# Substitutions in a nanobody designed against Cmr5

The target is the CRISPR type III-B/RAMP module-associated protein Cmr5 from Chromatiales.

Target sequence: MSQIRSHQLAKAAFERVQARSKPQFEACQKAYGALAHKLPVLILQHGLAQATGFLLAKGKDEHIALLNDLAQVLGVPSSGNGDGEALHQRIIEADAAKTMLLTRQALDASGWLKRYVQGVLKVDATGESSFESAAGAE

Starting nanobody, numbered sequentially along its chain: EVQLVESGGGLVQPGRSLTLSCAASGFIFSFYIMGWYRQAPGKQRELVAAIHAGSTSYADSVKGRFTISRDNAKNSIYLQMNSLRPEDTALYYCAAMRAANPDTFGYWGQGTQVTVSS

Predicted structure:
């Protein structure tokens, strides 16, 4: 059961990150990727409610994009794309048991997003494109 | 009402320069990835350049010749096109896209024609 759930999270995360490899989103890949690398640690250090609240409060396109992707990976869809605000609201309304479940799922989901940011978008923990570094672009 | 209004297209000789402008209204400009697409006759619309939060990207065919820029105070983007080639002949569209919603289409302008011919 947990292995099947983790593969479902991995598939959803792959699809979200792959959508961001399209040329029109290349300009935002570095900022999105830097946040994705930080998200698991943000959740571990501050808790899920504060991590998602931080993304919502910053409100920049890349923050909302990551929060929306997390919401979609966790299965919190709304019309159009997943709604990161709806995810945050579910989190702050959750009781202790639901909070523990959501936090475990969010850590798994954010872990897959981080892996795919590095593997699919080629963005490392500093937000630098590994393709750009390998090409020697300055 | 969302509006994207392109201007600056025209007929130019190879090697010359042209600047396209796009004025945007009806949405929160800073929330969008802004870009230029082009469509030549019989071809699919392709991304030329995009700009988001100071970061830019370009199609390989225009790197080093075209520069996208953005003025948030004027809700406008620009495309400086240098060293124009006949292959750059196309209808150029301004586009507004949300990174937050990669599965949905954004907004498109009506386009401005650029023709590069001797």
């Amino acid at each position: 059961m947990s292995q099947i759930r983790s593969h479902q999270l991995a598939k959803a995360a792959f699809e979200r990150v792959q959508a961001r490899s399209k040329p029109q989103f290349e300009a935002c890949q570095k900022a999105y990727g830097a946040l994705a690398h930080k998200l698991p640690v943000l959740i571990l250090q501050h808790g899920l409610a504060q991590a998602t609240g931080f993304l919502l409060a910053k409100g920049k396109d890349e923050h909302i994009a990551l929060l929306n992707d997390l919401a979609q990976v966790l299965g919190v869809p709304s019309s159009g794309n997943g709604d990161g605000e709806a995810l945050h609201q579910r989190i702050i309304e959750a009781d202790a048991a639901k909070t523990m479940l959501l936090t475990r799922q969010a850590l798994d989901a954010s872990g897959w997003l981080k892996r795919y940011v590095q593997g699919v978008l080629k963005v490392d923990a500093t937000g630098e494109s590994s393709f750009e570094s390998a090409a020697g672009a300055e | 009402e969302v509006q994207l209004v392109e201007s600056g297209g025209g007929l130019v000789q190879p090697g010359r320069s042209l600047t396209l402008s796009c004025a945007a209204s009806g949405f929160i400009f800073s929330f969008y990835i802004m870009g230029w697409y082009r469509q030549a006759p019989g071809k699919q619309r392709e991304l030329v350049a995009a700009i988001h939060a100071g970061s830019t990207s370009y199609a390989d065919s225009v790197k080093g010749r075209f520069t996208i820029s953005r003025d948030n105070a004027k809700n406008s983007i620009y495309l400086q096109m240098n060293s124009l080639r006949p292959e750059d002949t196309a209808l150029y569209y301004c586009a507004a896209m949300r990174a937050a919603n990669p599965d949905t289409f954004g907004y498109w302008g009506q386009g401005t024609q650029v023709t590069v011919s001797s």

Every structure described here, and every gain, loss or tie, is computed rather than measured.

Round 1. The substitution P102→Y, in the nanobody's CDR3, scores far below the starting design, which serves as the first baseline. Proline rests against target A19, R20 and F25, whereas the tyrosine variant cannot be placed reliably on the target. Proline is compact and restricts the backbone, so tyrosine may both crowd the site and loosen the loop. P102 stays.

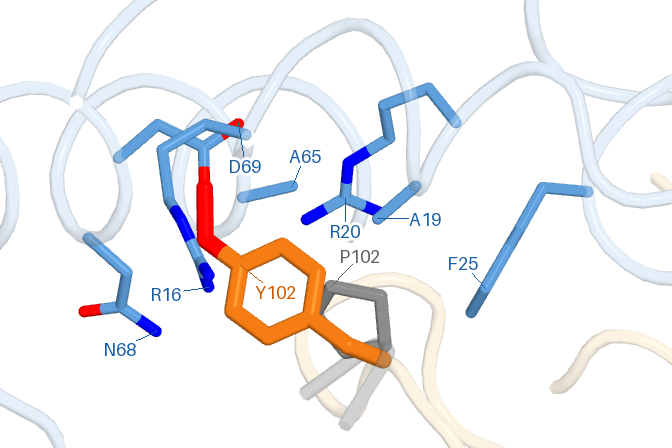
P102→Y is shown near target A19, R20 and F25, with the old side chain in gray, the new one in orange and target residues in blue. The close-ups each come from a single predicted structure, whose polar contacts are dashed; some don't hold up in repeat predictions, and the text doesn't count them.

Round 2. R98→H, also in CDR3, underperforms heavily in silico. The arginine forms a salt bridge with target D61, and with histidine the model finds no convincing binding position. Histidine is shorter and mostly uncharged at neutral pH, which probably makes it a poor partner for this carboxylate. The baseline keeps R98.

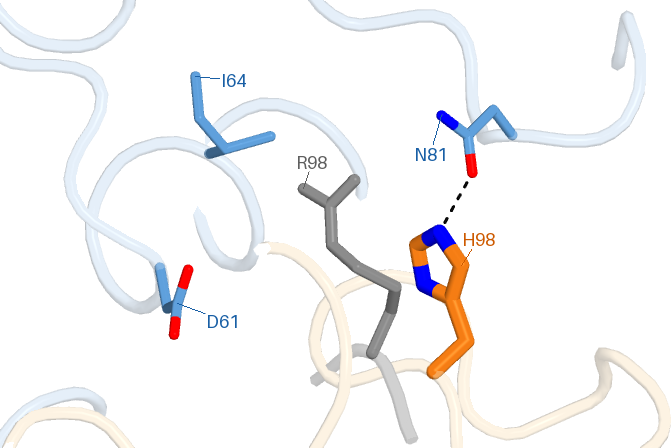
R98→H is shown with target D61, I64 and N81.

Round 3. With A99→K in CDR3, the nanobody comes out far behind in the prediction. Alanine uses its backbone to hydrogen-bond with target R20 and D61. The lysine variant's placement is too uncertain for its contacts to be read, but a backbone held this close to the target plausibly leaves little room for a long side chain. A99 is retained.

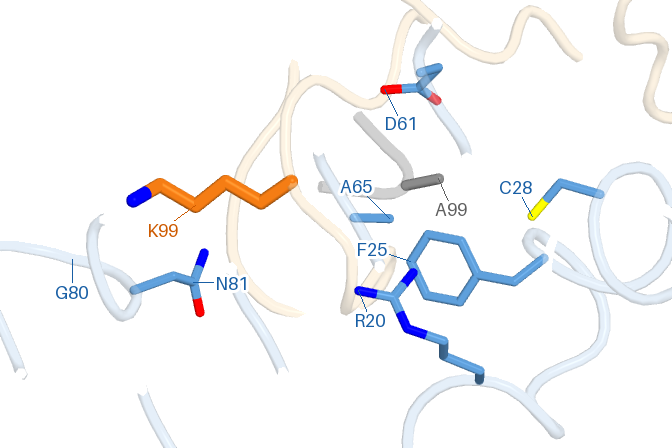
The A99→K variant is laid onto the earlier design's pose, beside target R20, F25, C28 and D61.

Round 4. H52→Y, in CDR2, outperforms the baseline in silico by a wide margin. Histidine lies against target A27, C28 and D61. Tyrosine keeps those contacts, extends to target E62, and forms hydrogen bonds with E62 and the backbone of D61. The likely advantage is that it preserves a flat ring for packing while its hydroxyl reaches polar groups that histidine does not engage. The Y52 variant becomes the baseline.

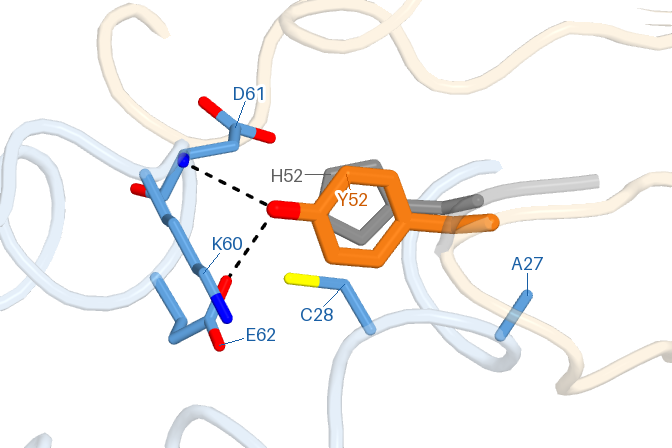
H52→Y is shown with target A27, C28, D61 and E62.

Round 5. The CDR3 substitution A100→L scores far below the new baseline. There, alanine sits against target I64 and A65, and its backbone hydrogen-bonds with target D61 and N68. Leucine contacts target I64 and N81 and keeps the bond to N68, but loses A65 and the bond to D61. Elsewhere, nanobody I33 parts from target F25, and nanobody M97 from target Q24. These scattered losses suggest that the extra bulk keeps the nanobody from seating closely. Alanine stays.

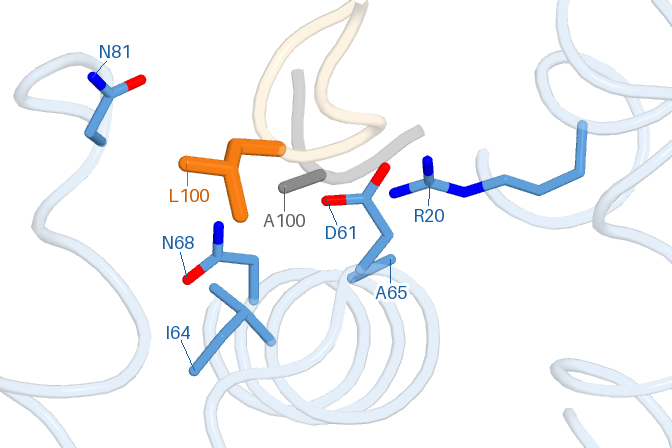
A100→L is shown among target D61, I64, A65, N68 and N81.

Round 6. Y52→M leaves the design far behind in the prediction. Tyrosine's packing across target A27, C28, D61 and E62, with its hydrogen bonds, gives way to a complex with no dependable arrangement. Methionine is sizeable and hydrophobic, but it is flexible and has neither a ring nor a hydroxyl. Together with round 4, this suggests that the site rewards tyrosine's particular combination of shape and polar reach. Y52 is kept.

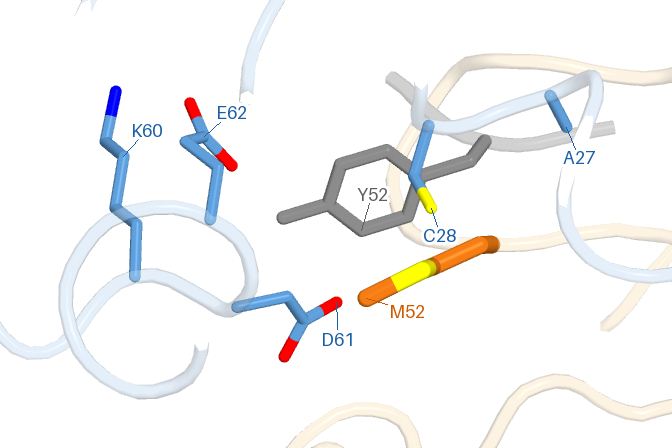
Y52→M is shown beside target A27, C28, D61 and E62.

Round 7. In CDR1, I33→Y underperforms severely in silico. Isoleucine makes nonpolar contact with target F25 and C28, while the tyrosine variant has no well-defined docking position. The larger, polar-tipped ring may not fit the space that isoleucine fills. A residue that suits position 52 need not suit another position, even one touching the same target helix. The baseline retains I33.

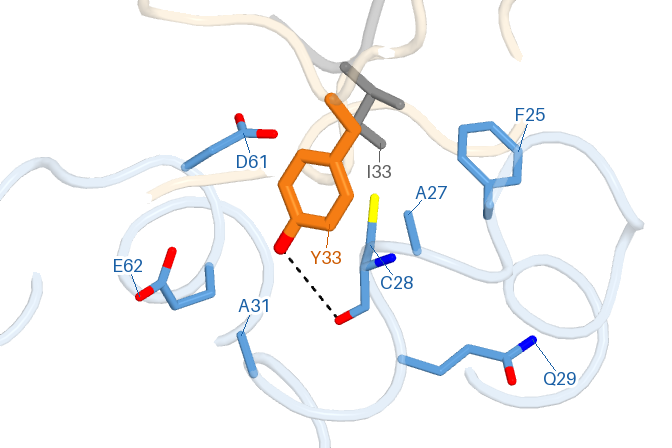
I33→Y is shown with target F25, A27, C28 and Q29.

Round 8. N101→Y, in CDR3, scores above the baseline. Asparagine hydrogen-bonds with target N81, whereas tyrosine only grazes target I64, N68 and N81. Meanwhile, the backbone of neighbouring nanobody A100 gains a hydrogen bond to N81. Since the ring's own contacts are so light, the benefit may come from a small adjustment of the loop that lets the backbone take over the polar interaction. Y101 joins Y52 in the baseline.

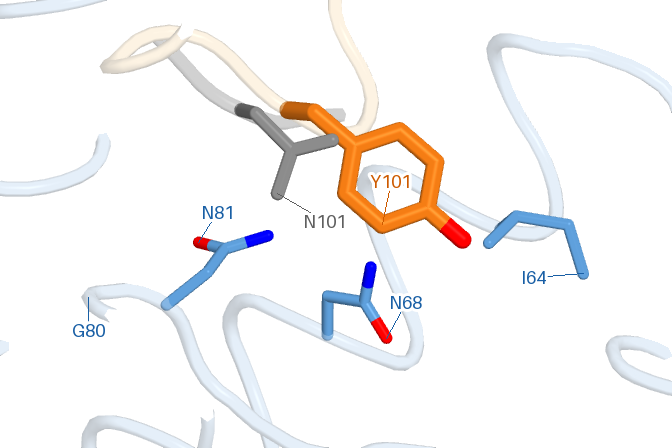
N101→Y is shown near target I64, N68, G80 and N81.

Round 9. The A99→L variant comes out far behind in the prediction. Leucine preserves alanine's backbone hydrogen bonds to target R20 and D61 and its packing against target F25 and C28. It also presses against target R20, Y32, E62 and A65. Touching more of the target is not necessarily fitting it better, and here the added contacts may reflect crowding. With lysine also faring badly in round 3, a size limit is the simplest inference. A99 remains.

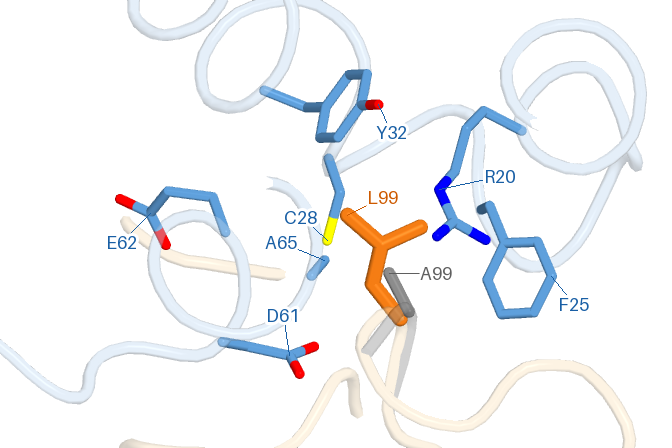
A99→L is shown among target R20, F25, C28, Y32, D61, E62 and A65.

Round 10. A100→F scores far below the baseline. Alanine lies against target I64 and A65, with backbone hydrogen bonds to target D61, N68 and N81. With phenylalanine the nanobody shifts: the residue now meets target C28, A31, Y32, D61 and E62, and its backbone bonds to target R20. Nanobody D103 gains a salt bridge with target R16, but nanobody F31 leaves target G59 and K60, and nanobody I33 leaves target C28. As with leucine in round 5, the original site seems unable to hold a larger side chain. A100 is kept.

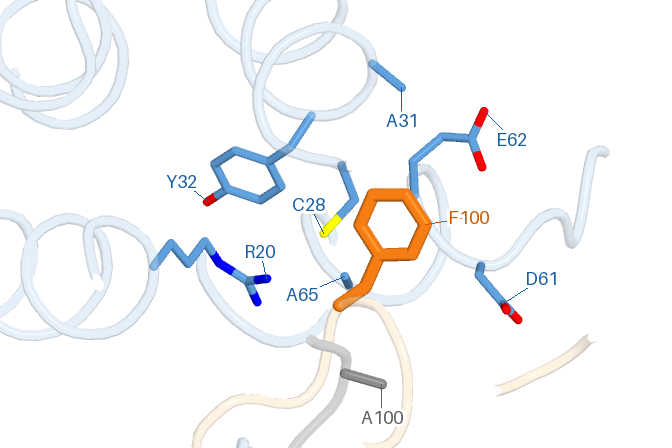
A100→F is shown with the old binder laid onto the new pose, near target R20, C28, A31, Y32, D61 and E62.

Round 11. R98→H, now made in the baseline carrying Y52 and Y101, underperforms by a large margin in silico. Arginine both lies against target D61 and forms a salt bridge with it, whereas histidine merely brushes target F25 and D61. The backbone bond from nanobody A100 to target N81 also disappears. The same outcome in two backgrounds strengthens the inference that this position needs arginine's reach and charge, and R98 stays.

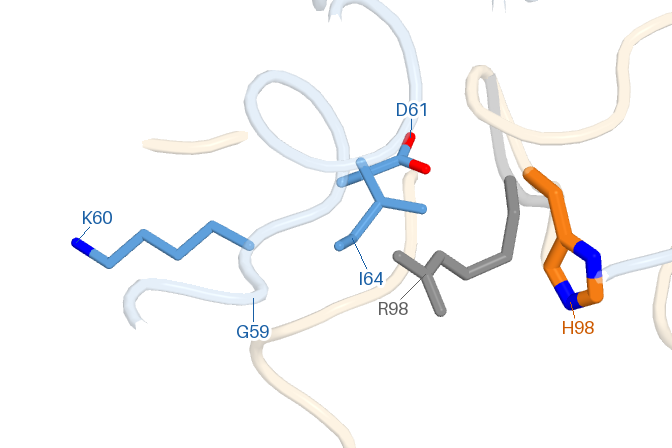
R98→H is shown beside target G59, K60, D61 and I64.

Round 12. M97→L, in CDR3, comes out ahead in the prediction. Both side chains rest against target Q24, so the contacts do not explain the difference. Leucine is branched and less flexible than methionine and might steady the base of the loop, though that is conjecture. L97 is carried forward with Y52 and Y101.

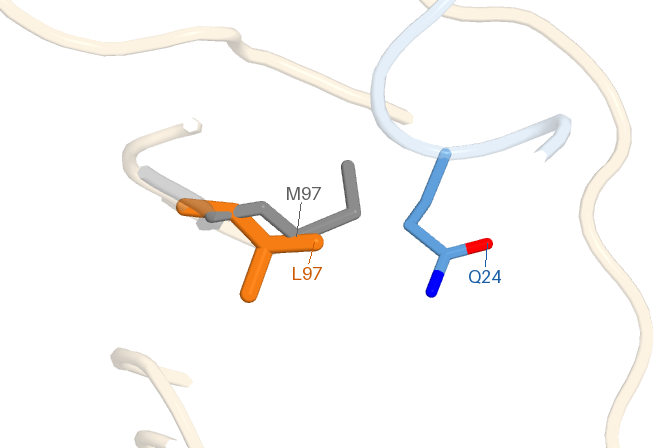
M97→L is shown next to target Q24.

Round 13. With S55→K in CDR2, the design scores far below the baseline. Serine makes only glancing contact with target A27 and K30. Lysine reaches toward the target's C-terminal end, forming a salt bridge with E128 and lying against F131, while nanobody Y101 loses contact with target I64. A new salt bridge thus does not guarantee a gain. Engaging that segment may carry a cost or disturb the main interface, but the cause is uncertain. S55 remains.

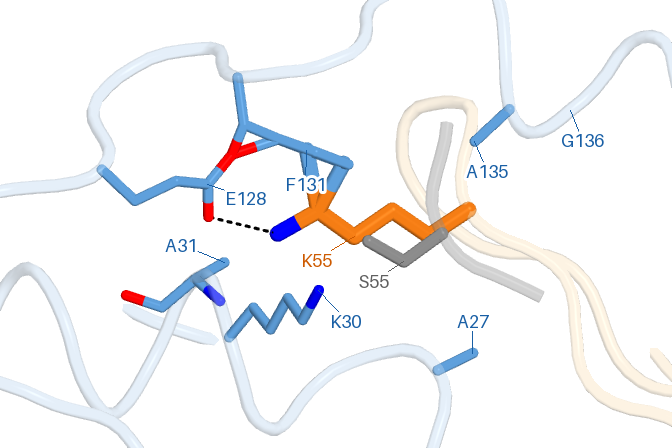
S55→K is shown with target A27, K30, E128 and F131.

Round 14. A53→S, also in CDR2, comes out about level with the baseline in the prediction. Neither alanine nor serine maintains contact with the target, so the added hydroxyl presumably has little to gain or disrupt. The baseline keeps A53.

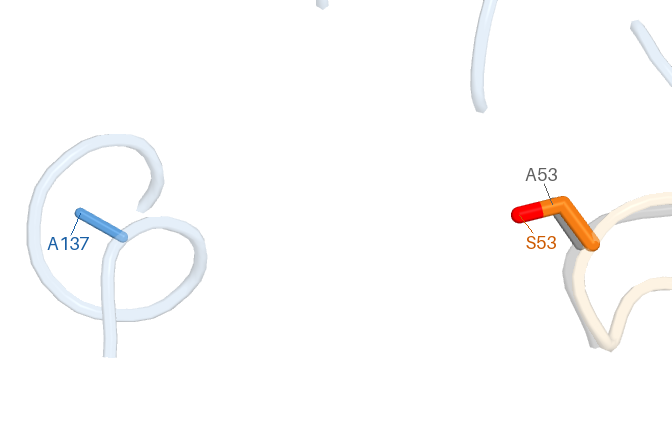
A53→S is shown with target A137.

Round 15. The CDR1 substitution F31→N scores about the same as the baseline. Phenylalanine lies against the target loop residues G59 and K60, while asparagine only skims these and target D61. Nanobody R98 also loses its hydrogen bond to the backbone of target G59, and nanobody A99 its contact with target F25. The contacts alone do not account for the tie, although these particular interactions may simply contribute little. F31 is retained.

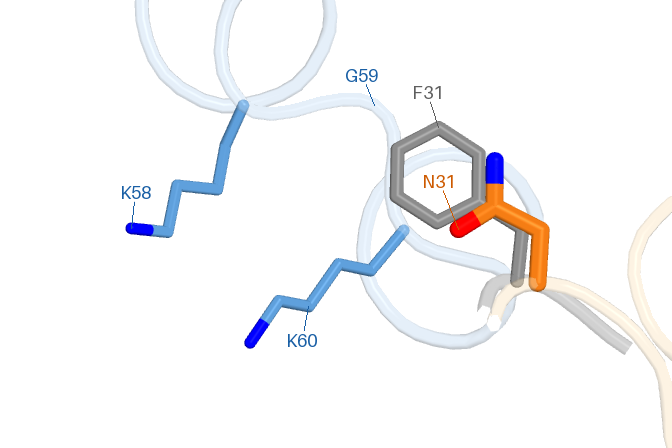
F31→N is shown beside target K58, G59 and K60.

Round 16. A53→L underperforms the baseline in silico. Alanine has no persistent partner on the target, and leucine makes only faint contact with target A31 and E62. Given that serine is tolerated, the position seems to accept small residues, while a larger hydrophobic one adds bulk without finding useful packing. A53 stays.

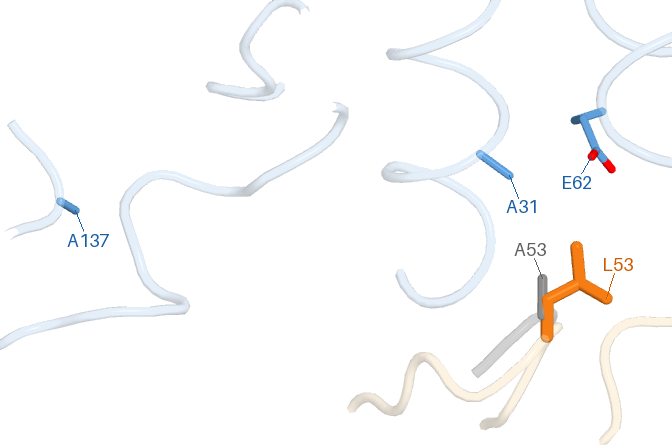
A53→L is shown with target A31, E62 and A137.

The best design in the series is the baseline set in round 12. It carries H52→Y, M97→L and N101→Y, comes out far ahead of the starting nanobody in the prediction, and has a confidently modelled interface.

Final sequence: EVQLVESGGGLVQPGRSLTLSCAASGFIFSFYIMGWYRQAPGKQRELVAAIYAGSTSYADSVKGRFTISRDNAKNSIYLQMNSLRPEDTALYYCAALRAAYPDTFGYWGQGTQVTVSS

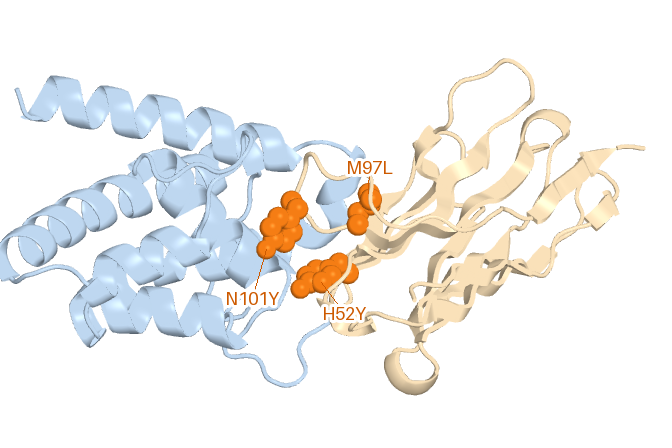
The whole final complex is shown with the target in pale blue, the nanobody in pale orange, and the substituted side chains Y52, L97 and Y101 as orange spheres.

Against this face of Cmr5, the predictions favor a binder that gathers CDR2 and CDR3 around target D61 and the nearby helices. Nanobody position 52 does best with tyrosine, which spreads across target A27, C28 and A31 and hydrogen-bonds with target E62 and the backbone of D61. Position 98 favors a long, positively charged arginine paired with D61. Positions 99 and 100 favor alanine, probably because small side chains let the loop's backbone fit closely against target R20, D61, N68 and N81.

Around this core, the predictions favor nonpolar residues of moderate size: nanobody I33 against target F25 and C28, nanobody P102 against target F25, and leucine over methionine at position 97 against target Q24. Tyrosine is preferred to asparagine at position 101, near target I64. There is more freedom at nanobody position 31, which accepts phenylalanine or asparagine, and at position 53, which accepts alanine or serine.

The predictions argue against larger side chains at nanobody positions 99 and 100, tyrosine at 33 or 102, histidine at 98, histidine or methionine at 52, lysine at 55 and, less strongly, leucine at 53. They favor preserving the close fit of CDR3 over enlarging side chains simply to reach more of the target.